# Tuning a nanobody against a Prevotella protein

A surface that mixes oily and acidic side chains asks two things of a binder: cover the hydrocarbon, and leave the carboxylates with water or polar partners. That is the problem posed by this site on a large polyvalent protein associated domain-containing protein from Prevotella. Our binder is a nanobody.

Target sequence, possibly a single domain: MMETLGVQPLRKGQRITENRLTENLRAYLSACFPEATFDVRCTYTAFGRDIVWSGSPDRLDVSEAVAVMQGDAWECRSAEDGQTYTSMIDNDFTRKYGKLGVCRFFDEG

Starting nanobody: QVQLVESGGGLVQPGRSLRLSCAASGYTISTKYSAWYRQAPGKQRELVASISSRGRTIYADSVKGRFTISRDNGKNTVYLQMNSLKPEDTAVYYCNVNYLAYWGQGTQVTVSS

Every structure here is predicted, and every verdict comes from scoring the modelled interface, with nothing measured. Residues are numbered sequentially along each chain, without an antibody numbering scheme. Each design mutates the template, meaning the best nanobody so far.

## Y99I

Problem: Can a branched hydrocarbon replace a tyrosine in the binder's CDR3 loop?

Solution: Y99I comes out far behind in the prediction. The tyrosine lies against target Y28, C32, E64, A65 and V68, hydrogen bonding to E64 and the D61 backbone. Isoleucine has neither ring nor hydroxyl, and the model cannot place this variant reliably.

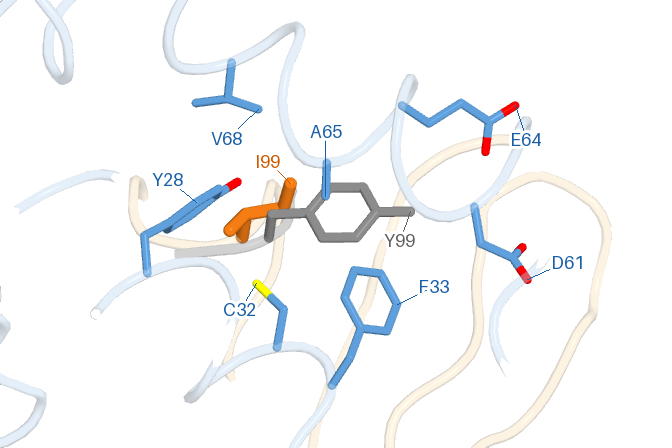
Y99I beside target Y28, C32, D61 and E64, with the old side chain gray, the new one orange and target residues blue. In every panel, a dashed line is a polar contact in that particular model; the text follows the consensus of the predictions, so the two can differ.

## L100F

Problem: What does an aromatic ring do at the next CDR3 position?

Solution: L100F is inferior by the score. Phenylalanine keeps leucine's contacts with target M2, L5, Y28 and C32 and adds A31. However, binder Y99 loses its hydrogen bond to target E64, and binder W103 leaves target L5, so the ring may unsettle its neighbours.

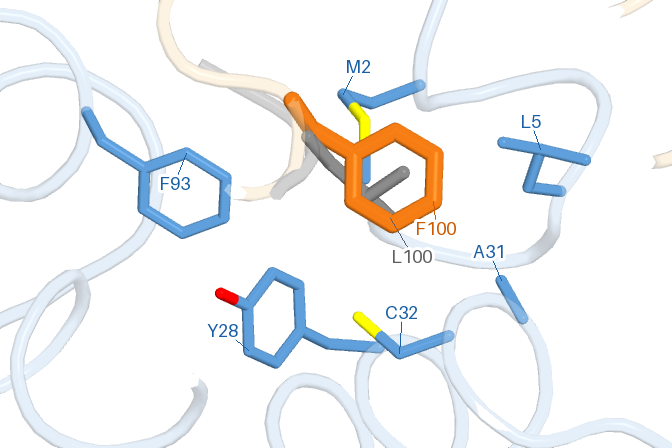
L100F among target M2, L5, Y28, A31 and C32.

## Y33W and R54Y

Problem: How does a larger CDR1 ring combine with an uncharged residue in CDR2?

Solution: Y33W with R54Y is predicted to be tolerated, and the template stays. Binder Y54 replaces arginine's salt bridges to target D58 and D61 with hydrogen bonds and still meets L60, suggesting that a neutral donor can serve. Binder W33 only grazes the target, while binder I58 loses its packing on target F33.

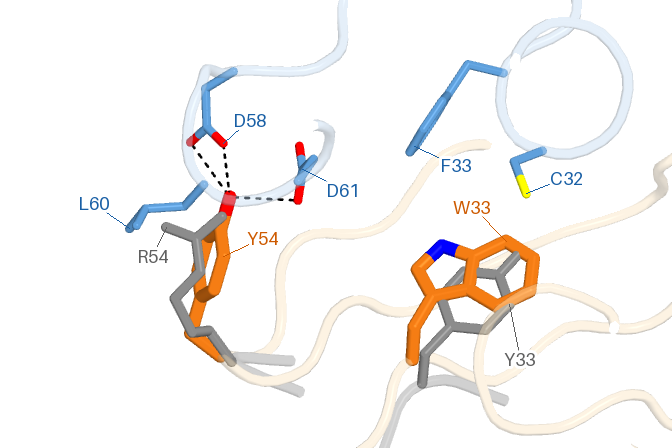
Y33W and R54Y with target C32, F33, D58, L60 and D61.

## S53Y and Y99K

Problem: What happens with a ring in CDR2 and a positive charge in CDR3?

Solution: S53Y with Y99K is predicted to be severely damaging. Both original residues hydrogen bond to target E64. Lysine might seem a natural partner for that acid, but no dependable complex emerges, and the two mutations cannot be judged separately.

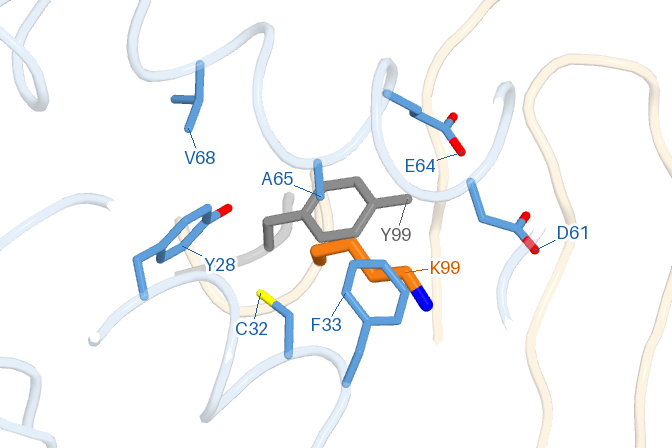
Y99K near target Y28, C32, D61 and E64.

## R56Y

Problem: Can tyrosine stand in for the arginine at CDR2 position 56?

Solution: R56Y comes out behind in the prediction. Arginine forms a salt bridge with target D61 and a hydrogen bond to the target S56 backbone, whereas tyrosine merely brushes both residues. Binder I58 also slips from target F33, and binder Y99 loses its bond to target E64.

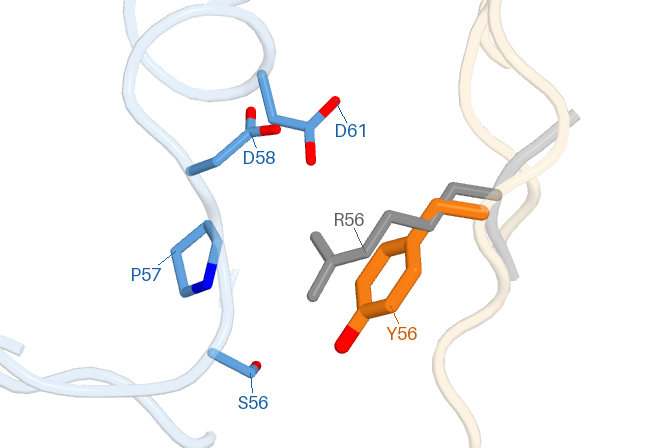
R56Y beside target S56, D58 and D61.

## L100P

Problem: How does CDR3 respond to proline?

Solution: L100P is far inferior by the score. Leucine's packing on target M2, L5, Y28 and C32 gives way to an uncertain placement of the nanobody. Proline has little reach and restricts the backbone, either of which could be responsible.

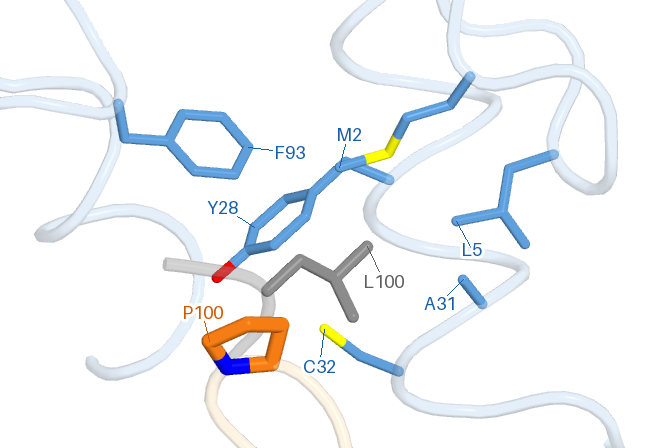
L100P with target M2, L5, Y28 and C32.

## R54Y and L100M

Problem: What about tyrosine in CDR2 alongside a flexible methionine in CDR3?

Solution: R54Y with L100M is predicted to be damaging. Binder Y54 again hydrogen bonds to target D58 and D61. Methionine adds target A31 to leucine's contacts, but binder R45 loses target L5. The earlier tolerance of R54Y points toward methionine, although neither mutation is tested alone.

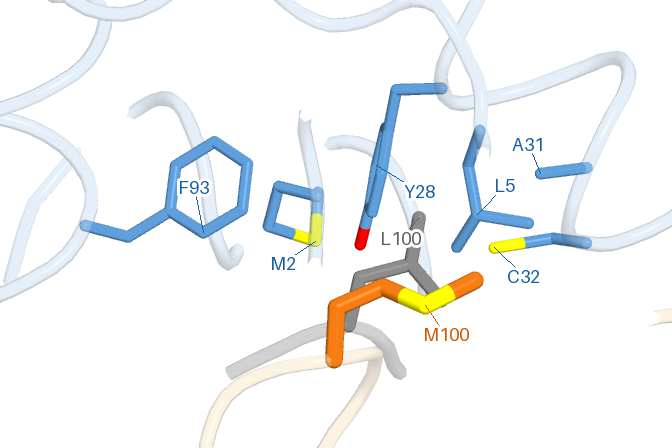
L100M among target M2, L5, Y28, A31 and C32.

## R56N

Problem: Does a short, neutral amide suit CDR2 position 56?

Solution: R56N comes out ahead in the prediction and becomes the template. Arginine's salt bridge and backbone bond disappear, but asparagine hydrogen bonds to target D61, and binder S52 now does too. Two short donors apparently serve this carboxylate well.

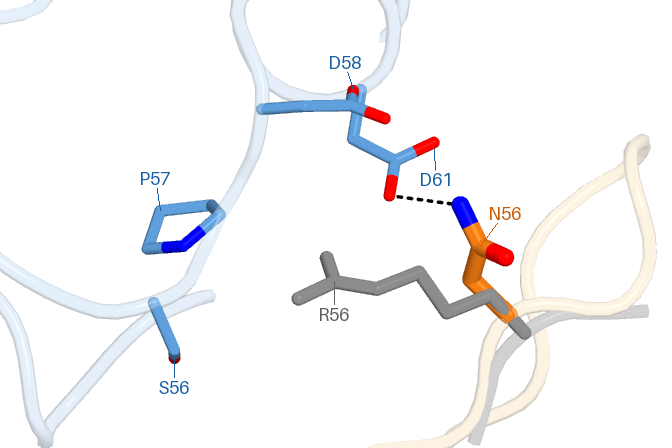
R56N beside target S56, D58 and D61.

## S53H

Problem: Can histidine take over from a small CDR2 serine?

Solution: S53H is inferior by the score. Both side chains hydrogen bond to target E64, while framework Y37 of the binder loses its packing on target A31. The extra bulk may shift the nanobody, though the local contacts do not explain the drop.

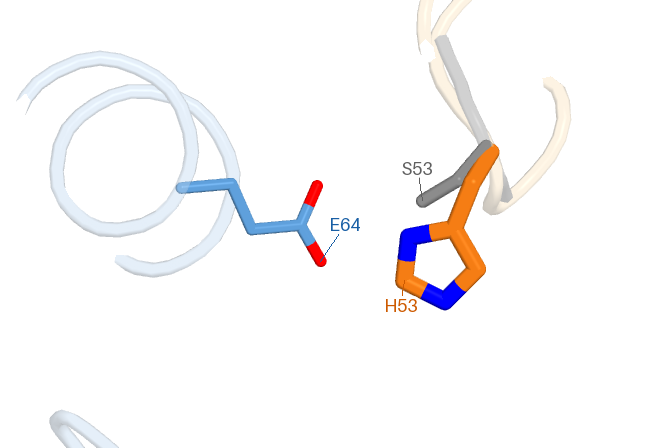
S53H next to target E64.

## N56V

Problem: What if the new CDR2 asparagine becomes a similarly sized hydrocarbon?

Solution: N56V is predicted to be strongly damaging. Valine cannot hydrogen bond through its side chain and hardly reaches target D61. Binder S52 loses its bond to that acid too, and binder Y37 its packing on target A31. The carboxylate is probably left short of partners.

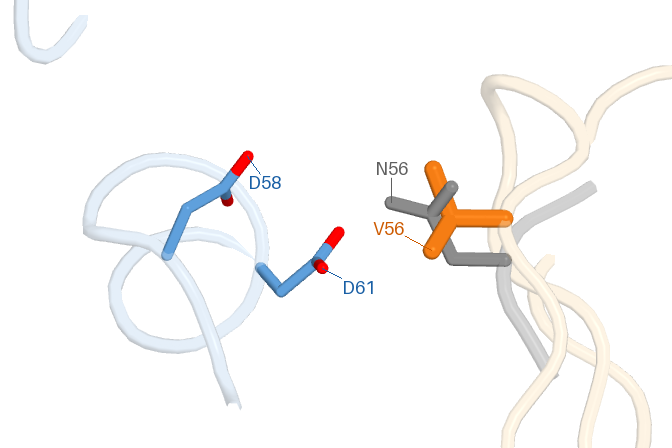
N56V near target D58 and D61.

## I58M

Problem: How does an unbranched side chain fare at CDR2 position 58?

Solution: I58M comes out behind in the prediction. Isoleucine rests on target F33, which methionine only skims. Binder Y99 picks up that contact, but binder S52 and N56 both release target D61, and binder Y37 stops packing on target A31. The effect seems to spread along the loop.

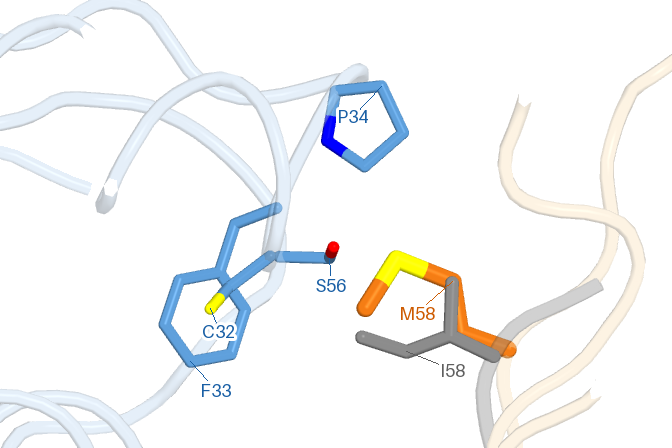
I58M with target C32, F33, P34 and S56.

## L100W

Problem: Is there room for tryptophan in CDR3?

Solution: L100W is superior by the score and becomes the template. The indole keeps leucine's partners and adds target V7, A31 and F93, while binder Y99 gains target F33. This comes despite binder Y37 losing its packing and backbone bond with target A31, and binder S52 its bond to target D61. Phenylalanine and methionine reach neither V7 nor F93, so that extra reach plausibly makes the difference.

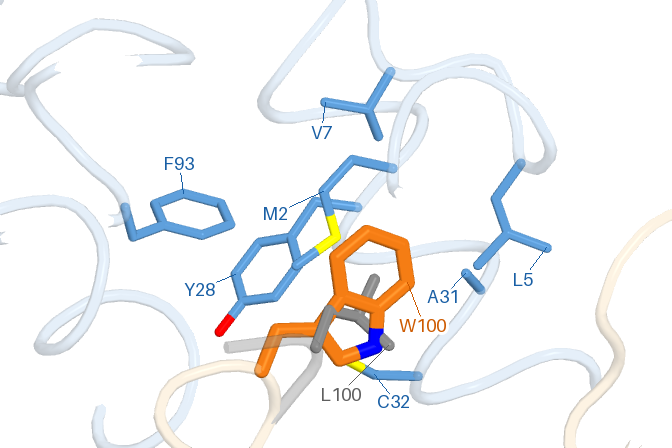
L100W among target L5, V7, Y28, A31 and F93.

## S53D and I58V

Problem: How does CDR2 handle an added acid and a trimmed hydrocarbon?

Solution: S53D with I58V comes out far behind in the prediction. Serine's hydrogen bond to target E64 is replaced by two negative charges close together, a likely source of repulsion. Valine meets target P34, where isoleucine is by now only loosely engaged, and binder R54 loses target L60. Each mutation's share is unresolved.

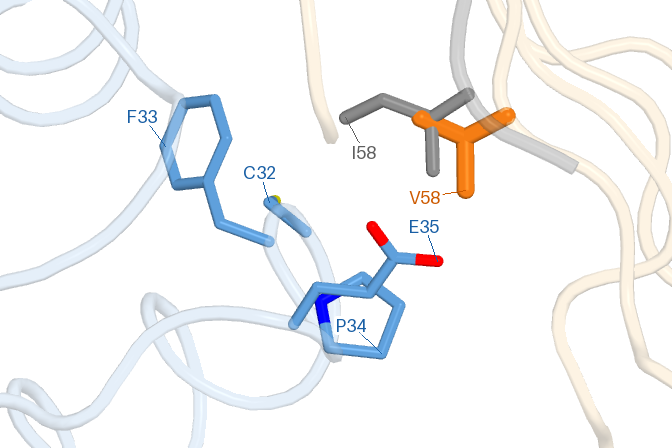
I58V near target C32, F33, P34 and E35.

## I58Q and W100L

Problem: What follows from glutamine in CDR2 and a return to leucine in CDR3?

Solution: I58Q with W100L is far inferior by the score. Glutamine, like isoleucine, makes only glancing contact. Leucine gives up target V7, A31 and F93, although binder Y37 regains its bond to the target A31 backbone and binder W103 returns to target L5. The lost indole is a suspect, but glutamine may contribute.

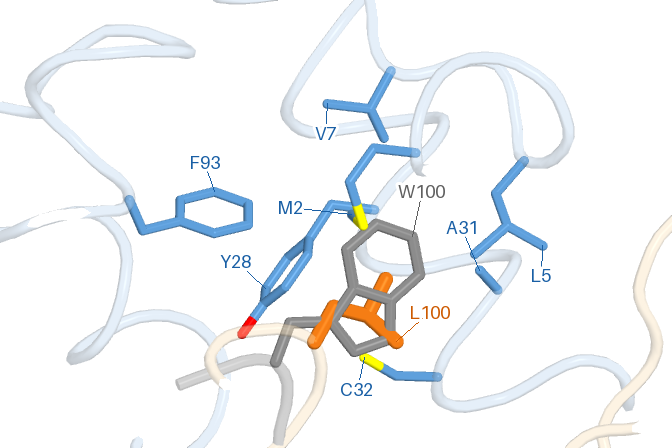
W100L with target L5, V7, Y28, A31 and F93.

## Y33T and Y99D

Problem: Can small polar residues replace tyrosines in CDR1 and CDR3?

Solution: Y33T with Y99D is predicted to be heavily damaging, and the model finds no trustworthy arrangement. Binder Y33 has little contact to lose, whereas binder Y99 covers target C32, F33, E64 and A65. Putting an acid near target D61 and E64 seems the likelier problem, though it is not isolated.

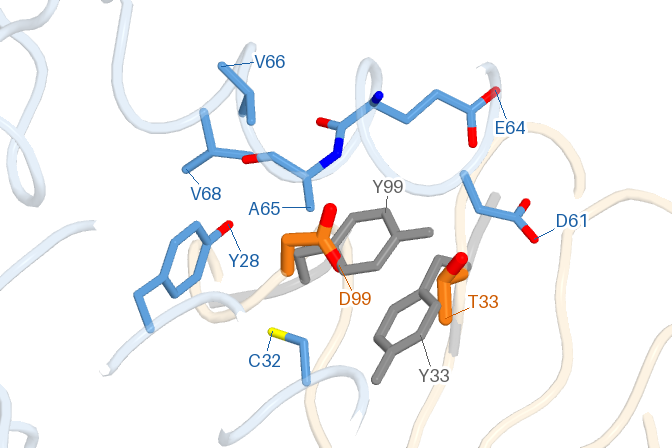
Y33T and Y99D laid onto the template's pose, near target C32, D61, E64 and A65.

## N56R and I58Y

Problem: How does restoring the CDR2 arginine work with a nearby tyrosine?

Solution: N56R with I58Y is predicted to be advantageous, and both enter the template. Asparagine has no lasting contact in the tryptophan background, while arginine recovers its bond to the target S56 backbone. Tyrosine lies against target P34 and E35, firming up isoleucine's loose contact. Binder R45 loses target L5. Either mutation, or both, could account for the gain.

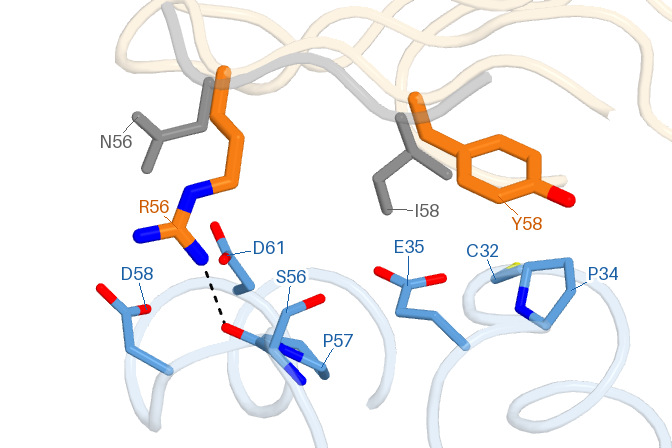
N56R and I58Y with target P34, E35, S56 and D61.

## W100L

Problem: With this CDR2, what does leucine alone do in CDR3?

Solution: W100L comes out far behind in the prediction. Leucine recovers target M2, L5 and C32 but abandons V7, A31 and F93, and binder A101 loses target V68. Renewed framework contacts from binder Y37, R45 and W103 do not compensate. This single mutation supports tryptophan's importance.

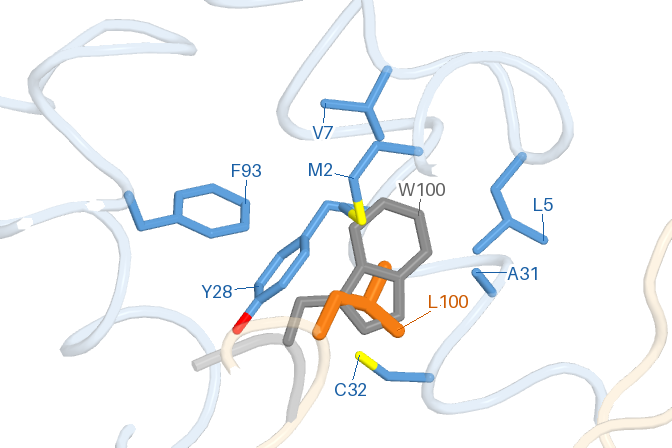
W100L among target M2, L5, V7, Y28, A31 and F93.

## What this target wants

The best design carries I58Y and L100W, with binder position 56 back at arginine. It is far superior to the start by the score, with a confidently predicted interface.

Its sequence: QVQLVESGGGLVQPGRSLRLSCAASGYTISTKYSAWYRQAPGKQRELVASISSRGRTYYADSVKGRFTISRDNGKNTVYLQMNSLKPEDTAVYYCNVNYWAYWGQGTQVTVSS

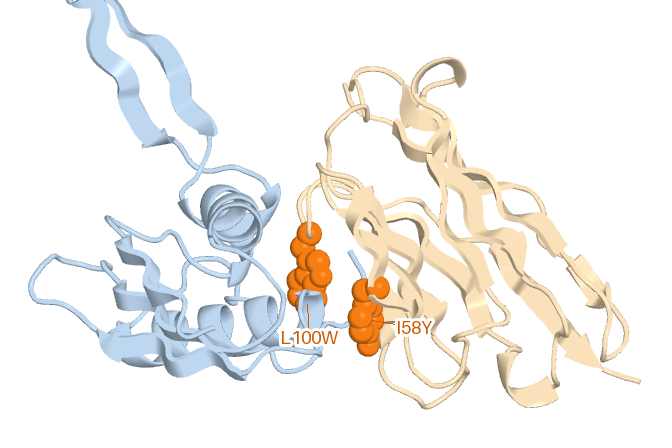
The final complex, with the target pale blue, the binder pale orange and side chains that differ from the start as orange spheres.

The predictions favor two CDR3 aromatics. Binder W100 spans target V7, Y28, A31 and F93, while binder Y99 combines broad packing with a hydrogen bond to the target D61 backbone. Beside them, binder A101 meets target V68. In the framework, binder R45 and W103 cover target M2, and binder L47 covers target P34.

In CDR2, they favor polar partners for the acids: a small serine at binder position 53 for target E64, and arginine at 54 for target D58 and D61, with tyrosine a possible substitute. Binder position 56 suits a donor that reaches its partner, asparagine in the earlier setting or arginine alongside Y58, whose ring rests on target P34 and E35.

The predictions argue against replacing binder Y99, using anything smaller than tryptophan at 100, or placing valine or tyrosine at 56. Extra bulk at 53 also fares poorly, as do the paired mutations that bring an acid close to target E64.